Q: A phenylalanine sits on a helix of the target, ferredoxin:thioredoxin reductase from a Euryarchaeota archaeon, beside loops bearing cysteines and arginines. A minibinder faces this site.

Target sequence: MTAAISDEEIEKHTNTLRNFAKSTGYTLNPDDAFLRIIVIGLLENKKRFGYASCPCRIADGQLEKDKDIICPCVYRDPDLVEYGRCLCGLYVNEDYISGKKGREPIPDRRKTHKMSR

Starting binder: QRLREDIREFFKNLSEEDRAKLLEAAENEDYDALQILMLYAHAKNGGGGITNKFAKILQAVQYPEYLEDFKEILKQ

A model of the two together, with the target as the first chain:
Amino acid sequence: MTAAISDEEIEKHTNTLRNFAKSTGYTLNPDDAFLRIIVIGLLENKKRFGYASCPCRIADGQLEKDKDIICPCVYRDPDLVEYGRCLCGLYVNEDYISGKKGREPIPDRRKTHKMSR
Amino acid sequence: QRLREDIREFFKNLSEEDRAKLLEAAENEDYDALQILMLYAHAKNGGGGITNKFAKILQAVQYPEYLEDFKEILKQ
Repeated sequence: MTAAISDEEIEKHTNTLRNFAKSTGYTLNPDDAFLRIIVIGLLENKKRFGYASCPCRIADGQLEKDKDIICPCVYRDPDLVEYGRCLCGLYVNEDYISGKKGREPIPDRRKTHKMSR
Repeated sequence: QRLREDIREFFKNLSEEDRAKLLEAAENEDYDALQILMLYAHAKNGGGGITNKFAKILQAVQYPEYLEDFKEILKQ
């Protein structure tokens, strides 16, 4: 019965993210099809864990351990500056859009999650 | 090991077209394209969401030390 997230839920959350990005001075990935995939991942994590952890990171499933990766994660700004995108690609900057940055691998800044601490 | 077998299984279920796109991205060392293409392929194969199992594979594509392994598996 509740196997899939509805288009209505996806659209609503996408608009929420767009409004948040606009109000805080951030830019979302302009690829709408990619954006939809990330939004689905955020909504699935919210259903699983009770909070929208980054879908491209491994969550512990415990709020106290995952606070650093709840979207927008604490790594968003340094990754935007250095690489032009956040790890999952939801947020991008002008360097990414112009093709100047974004192709490099983004190193995992999150050491403690690997040790489950 | 488990991760490598999970990666091989994921790639074996992809179309030749999708594997060719992933191989091209890997040969170009385009990690953005690798991630985008992996996510598209996952959604296309009926993935409803991104599980921790798939997230492990997604994180692995960001490690340059695994790049040659990806190319090798994709060529099979």

What is the evidence here?

A: Every structure and binding effect is a computed prediction, with no experimental measurement behind it. Each mutant is compared with the parent sequence, the best binder up to that point.

Q: The first mutant has Arg2Ser and Tyr63Glu, both in loops. Arg2 has no lasting contact, and Tyr63 grazes target Asp108. What happens?

A: It ranks better and becomes the parent sequence. Ser2 stays free, while Glu63 only brushes target Asp108 and Lys111. Binder Ala55 now meets target Arg57, but the contacts offer no clear explanation.

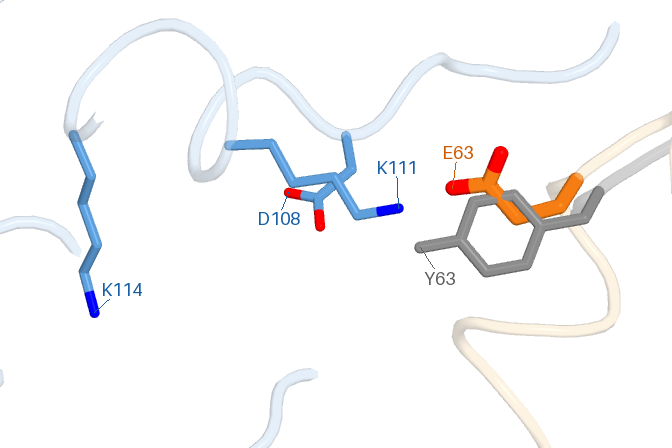
Tyr63Glu near target Asp108, Lys111 and Lys114, with the old side chain gray, the new one orange and target residues blue. Throughout, dashed lines are the polar contacts of just the one model drawn; the discussion ignores those that don't recur across predictions.

Q: What about Asp32Leu with Glu63Asp? Asp32, on binder helix 3, forms a salt bridge with target Arg85 and a hydrogen bond with Tyr96.

A: This is predicted to diminish binding. Leu32 keeps the packing but neither polar link, and binder Tyr40 loses its hydrogen bond to target Asp31. Those losses may outweigh new salt bridges from binder Asp63 and Glu65 to target Arg117.

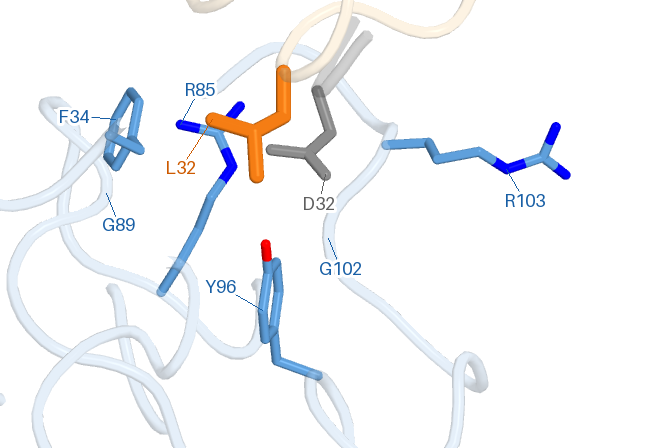
Asp32Leu among target Phe34, Arg85 and Tyr96.

Q: Next come Tyr40Lys and Gln62Asn. Tyr40, on helix 3, hydrogen-bonds to target Asp31 and lies against Ala33, Phe34 and Ile37. Gln62, on helix 4, bonds to target Arg85 and the Ile106 backbone.

A: A predicted gain, and both swaps carry forward. Lys40 makes a salt bridge with target Asp31 while still covering Phe34 and Ile37. Its charged tip and greasy stem plausibly suit that mixed patch. Asn62 may also help, keeping the backbone bond and resting on target Pro105.

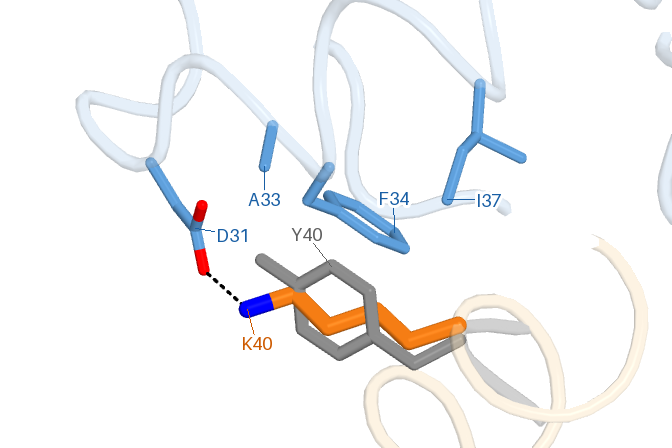
Tyr40Lys beside target Asp31, Phe34 and Ile37.

Q: And Gln35Leu with Lys40Arg? Gln35, on helix 3, touches target Cys88 and hydrogen-bonds to the Leu87 backbone, while Lys40 spans that mixed patch.

A: The mutant is expected to be a weaker binder. Leu35 reaches target Phe34 and Cys88 but cannot make the hydrogen bond. Arg40 keeps the salt bridge but loses the packing. Either could be responsible.

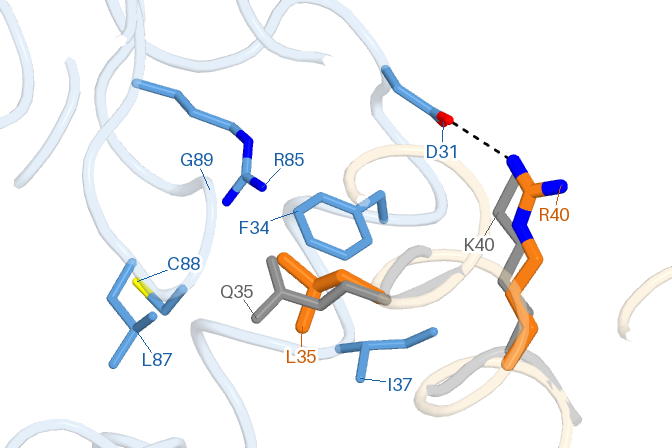
Gln35Leu and Lys40Arg with target Asp31, Phe34, Leu87 and Cys88.

Q: Suppose Lys40Leu replaces the partner of target Asp31, and Pro64Val replaces the helix 5 residue lying on target Pro105.

A: The predicted loss is large. Leu40 touches target Ala33 and Ile37 but gives up the salt bridge and Phe34, and Val64 hardly reaches Pro105. Weakening two separate patches may explain the size.

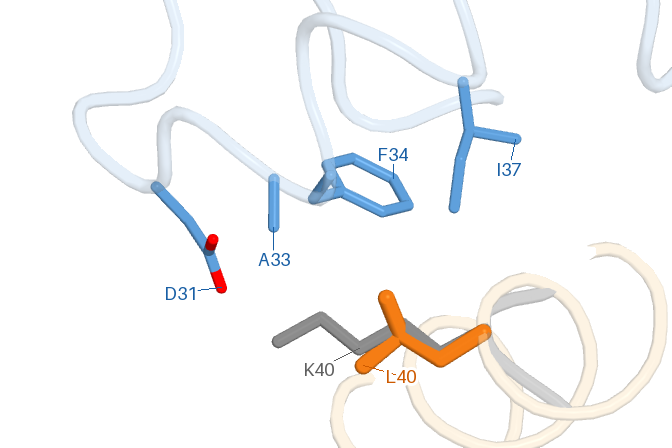
Lys40Leu near target Asp31, Ala33, Phe34 and Ile37.

Q: How do Asn62Ser and Glu63Lys fare? Asn62 holds target Pro105 and the Ile106 backbone, while Glu63 now has no steady partner.

A: They rank about level, so the parent sequence stays. Ser62 loses the hydrogen bond and only skims Pro105, and Lys63 finds no partner. The Asn62 bond appears dispensable here.

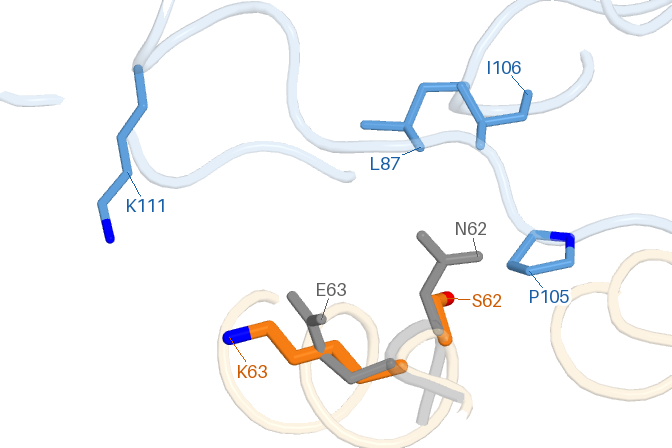
Asn62Ser and Glu63Lys near target Pro105, Ile106 and Lys111.

Q: Gln35Val changes the residue bonded to the target's Leu87 backbone, and Glu63His changes the free loop position. What follows?

A: The pair is predicted to destabilize the complex. His63 remains unengaged, and Val35 makes only glancing contact with target Leu87 and Cys88. Valine is probably too short, and its side chain cannot hydrogen-bond.

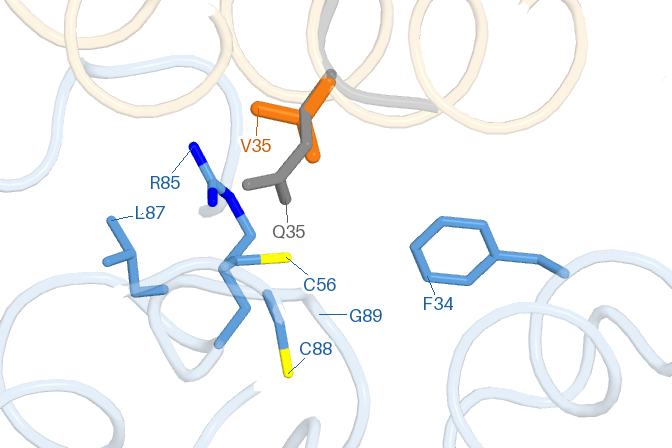
Gln35Val facing target Phe34, Leu87 and Cys88.

Q: Consider Asn52Val and Asn62Tyr, on helix 4. Asn52 touches target Ile58 and bonds to the Ala59 backbone, and Asn62 sits at Pro105 and Ile106.

A: That mutant ranks worse. Val52 loses its hydrogen bond, and Tyr62 trades the Ile106 bond for one to target Arg85. Binder Leu58 and Gln59 also leave target Cys56 and Ile58, suggesting that the helix sits less snugly.

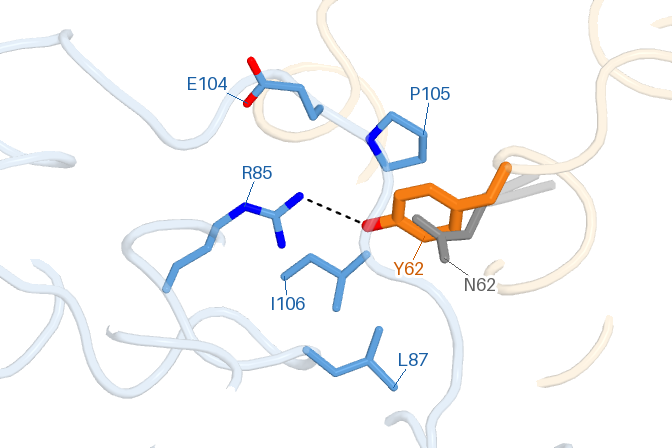
Asn62Tyr among target Arg85, Pro105 and Ile106.

Q: What of Tyr31Met with Leu58Tyr? Tyr31, on helix 3, pairs backbones with target Arg103 and covers Glu104 and Pro105. Leu58, on helix 4, rests on target Cys56.

A: Weaker binding is predicted. Met31 preserves the old contacts. Tyr58 adds hydrogen bonds to target Arg85 and the Leu87 backbone, but binder Gln35 loses its hold on Leu87 and Cys88. The larger ring may be crowding out its neighbor.

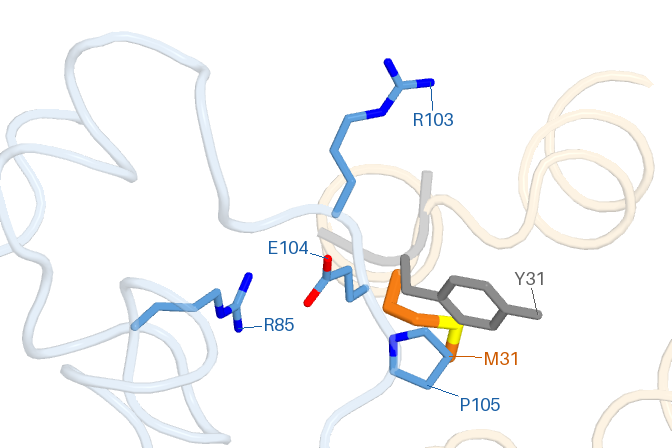
Tyr31Met beside target Arg103, Glu104 and Pro105.

Q: Now take Asp30Glu and Gln59Glu. Asp30, in a loop, leans on target Arg103, and Gln59, on helix 4, leans on Ile58.

A: These are predicted to diminish binding. Glu30 keeps its contact, but Glu59 leaves Ile58 and lies near target Asp108, where like charges probably repel. Binder Asp32 also loses its salt bridge to target Arg85.

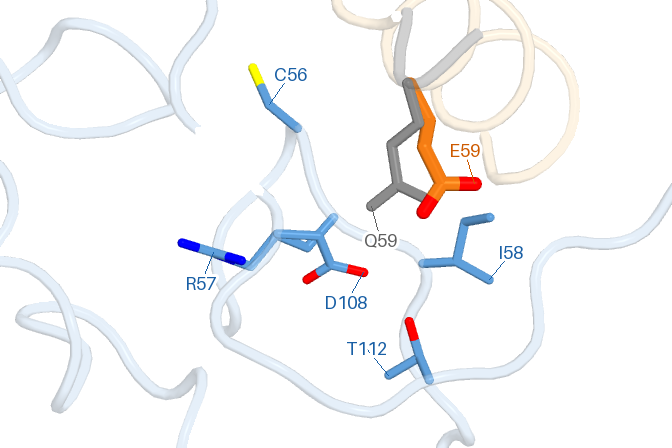
Gln59Glu near target Ile58 and Asp108.

Q: Gln35His and Asn52Gln both alter residues that bond to the target's backbone, at Leu87 and Ala59 respectively. What is the outcome?

A: The mutant is expected to be a stronger binder, and it becomes the parent sequence. His35 bonds to the target's Cys88 backbone and nestles against Phe34, Cys56 and Cys88. Gln52 keeps the Ala59 bond and packs there. A polar ring plausibly supplies both packing and bonding, though the two swaps cannot be separated.

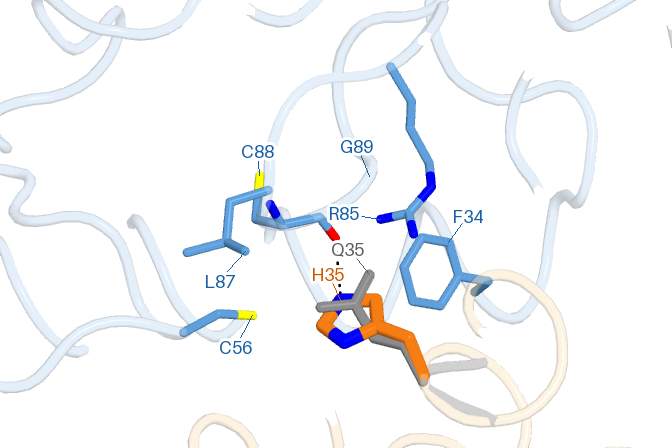
Gln35His among target Phe34, Cys56 and Cys88.

Q: Do Arg4Met, on helix 1, and Thr51Asn, in a loop, matter? Neither old residue has a stable target contact.

A: Predicted binding is essentially unchanged, and neither is kept. Met4 stays clear and Asn51 just grazes target Arg48, so both seem peripheral.

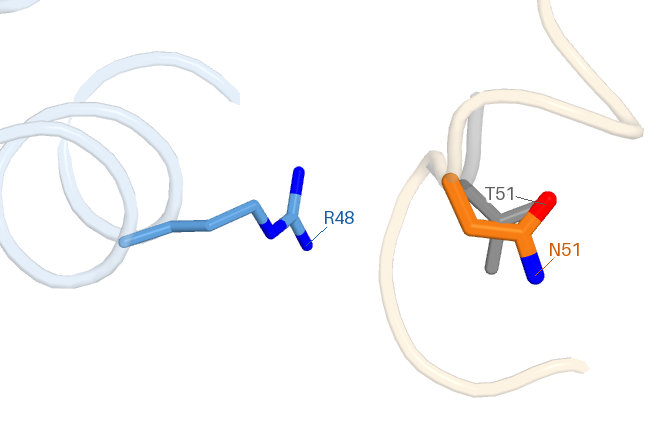
Thr51Asn near target Arg48.

Q: And Gln52Arg with Leu58Phe, where Gln52 holds target Ala59 and Leu58 touches Cys56?

A: This ranks far worse. Arg52 retains the backbone bond and meets target Ile58, but Phe58 makes no steady contact. As with tyrosine, an aromatic ring may fit poorly at binder position 58, although Arg52 could share the blame.

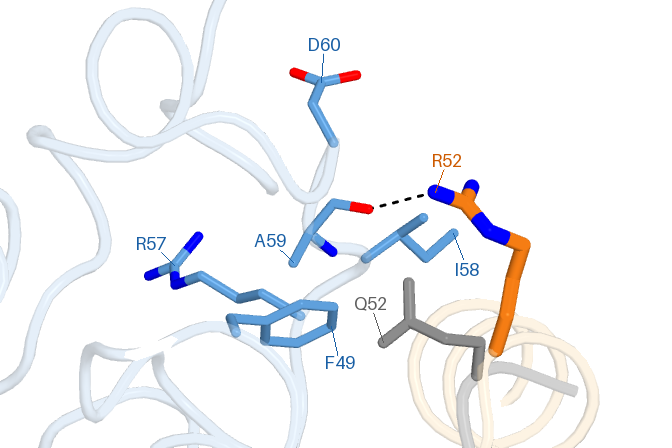
Gln52Arg beside target Ile58, Ala59 and Asp60.

Q: Tyr31Arg and Asp32Met change the residues along target Arg103 to Pro105 and at Arg85 and Tyr96. How do they compare?

A: No real change is predicted, so the parent sequence stands. Arg31 keeps the backbone pairing and packing. Met32 loses the polar links but spreads across target Phe34, Arg85, Gly89 and Tyr96. That broader packing, which leucine lacks, may compensate.

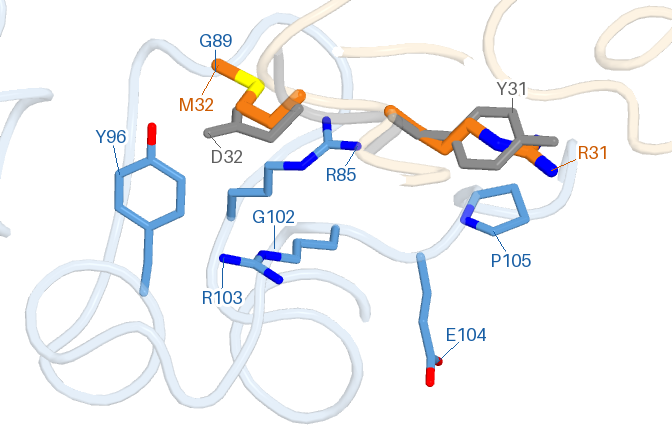
Asp32Met and Tyr31Arg with target Arg85, Tyr96, Arg103 and Pro105.

Q: What about Glu29Gln and Leu39Val? Glu29, in a loop, skims target Arg103, and Leu39, on helix 3, lies against Phe34 and Ile37.

A: The mutant ranks about the same and is set aside. Both new residues keep the old contacts, so a smaller hydrophobic side chain seems adequate at binder position 39.

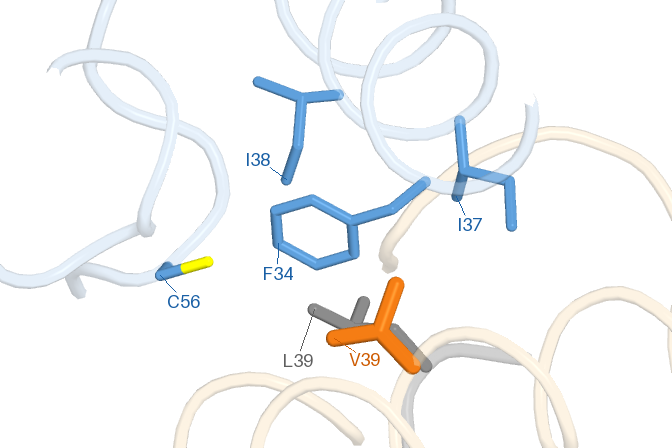
Leu39Val against target Phe34 and Ile37.

Q: Leu39Phe enlarges that residue on target Phe34 and Ile37, and Gly48Tyr replaces a loop glycine that brushes target Glu44. What results?

A: A predicted loss. Phe39 additionally reaches target Ile38 and Cys56, and Tyr48 lies on Ile37 and Ile40, so the contacts do not explain it. Crowding or lost glycine flexibility is possible.

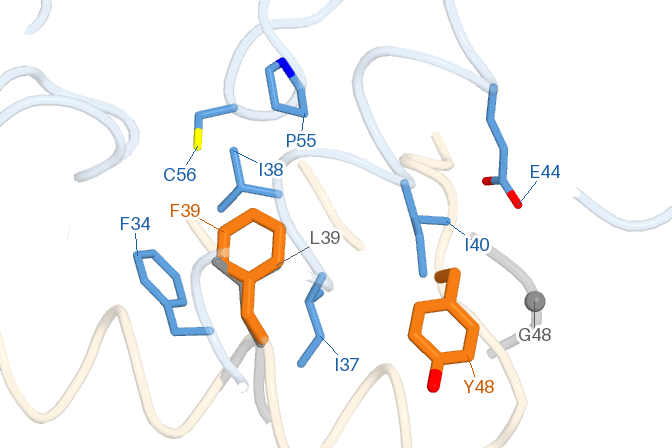
Leu39Phe and Gly48Tyr with target Phe34, Ile37, Ile38 and Ile40.

Q: How about Ile50Arg with Asn62Tyr? Ile50, in a loop, sits on target Pro55, and Asn62 engages Pro105 and Ile106.

A: They are predicted to destabilize the complex greatly. Arg50 finds no steady partner. Tyr62 bonds to target Arg85 and packs on Leu87, Pro105 and Ile106, but binder Pro64 leaves Pro105. Losing a hydrophobic anchor probably hurts, and the bulky tyrosine may too.

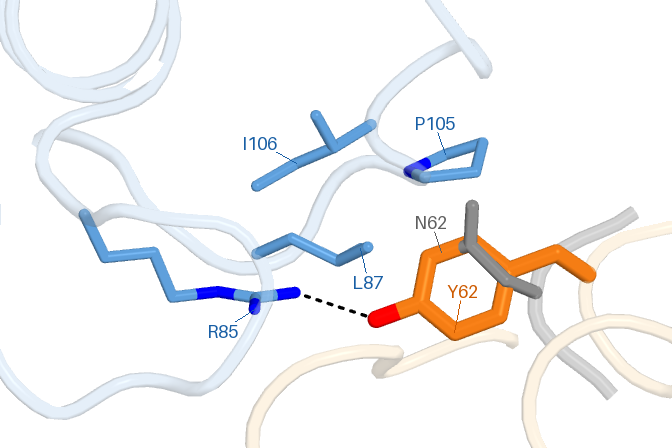
Asn62Tyr among target Arg85, Leu87, Pro105 and Ile106.

Q: Which design is best overall?

A: The one carrying Arg2Ser, Gln35His, Tyr40Lys, Asn52Gln, Gln62Asn and Tyr63Glu. It ranks far better than the start, with a confidently predicted interface.

Final binder: QSLREDIREFFKNLSEEDRAKLLEAAENEDYDALHILMLKAHAKNGGGGITQKFAKILQAVNEPEYLEDFKEILKQ

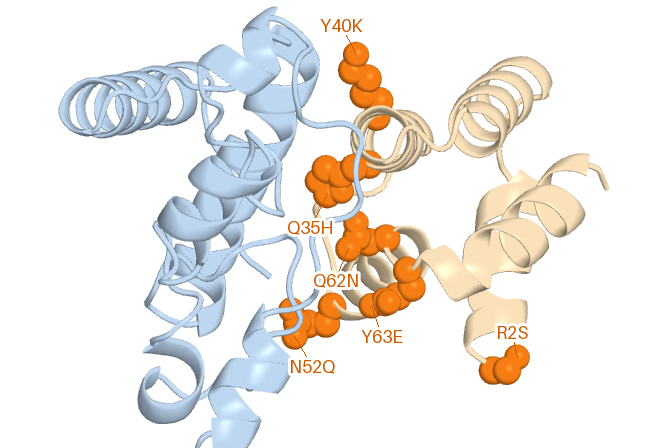
The final complex, with the target pale blue, the binder pale orange and side chains that differ from the start as orange spheres.

Q: What does this target want from a binder?

A: The predictions favor hydrophobic cover for target Phe34 and Ile37, supplied by binder Ile36, Ala43 and a leucine or valine at 39. They favor lysine at binder position 40, pairing with target Asp31 while packing, and histidine at 35, bonding to the target's Cys88 backbone.

Around that core, they favor binder Ile50 on target Pro55, Gln52 bonded to Ala59, Leu58 on Cys56 and Pro64 on Pro105. Binder position 31 pairs backbones with target Arg103 and seems tolerant of different side chains, while 32 takes aspartate or possibly methionine against target Arg85 and Tyr96.

They disfavor leucine or valine at binder position 35, aromatic rings at 39, 58 and 62, arginine at 50, and an acid at 59, near target Asp108. Because the swaps come in pairs, each individual preference remains an inference.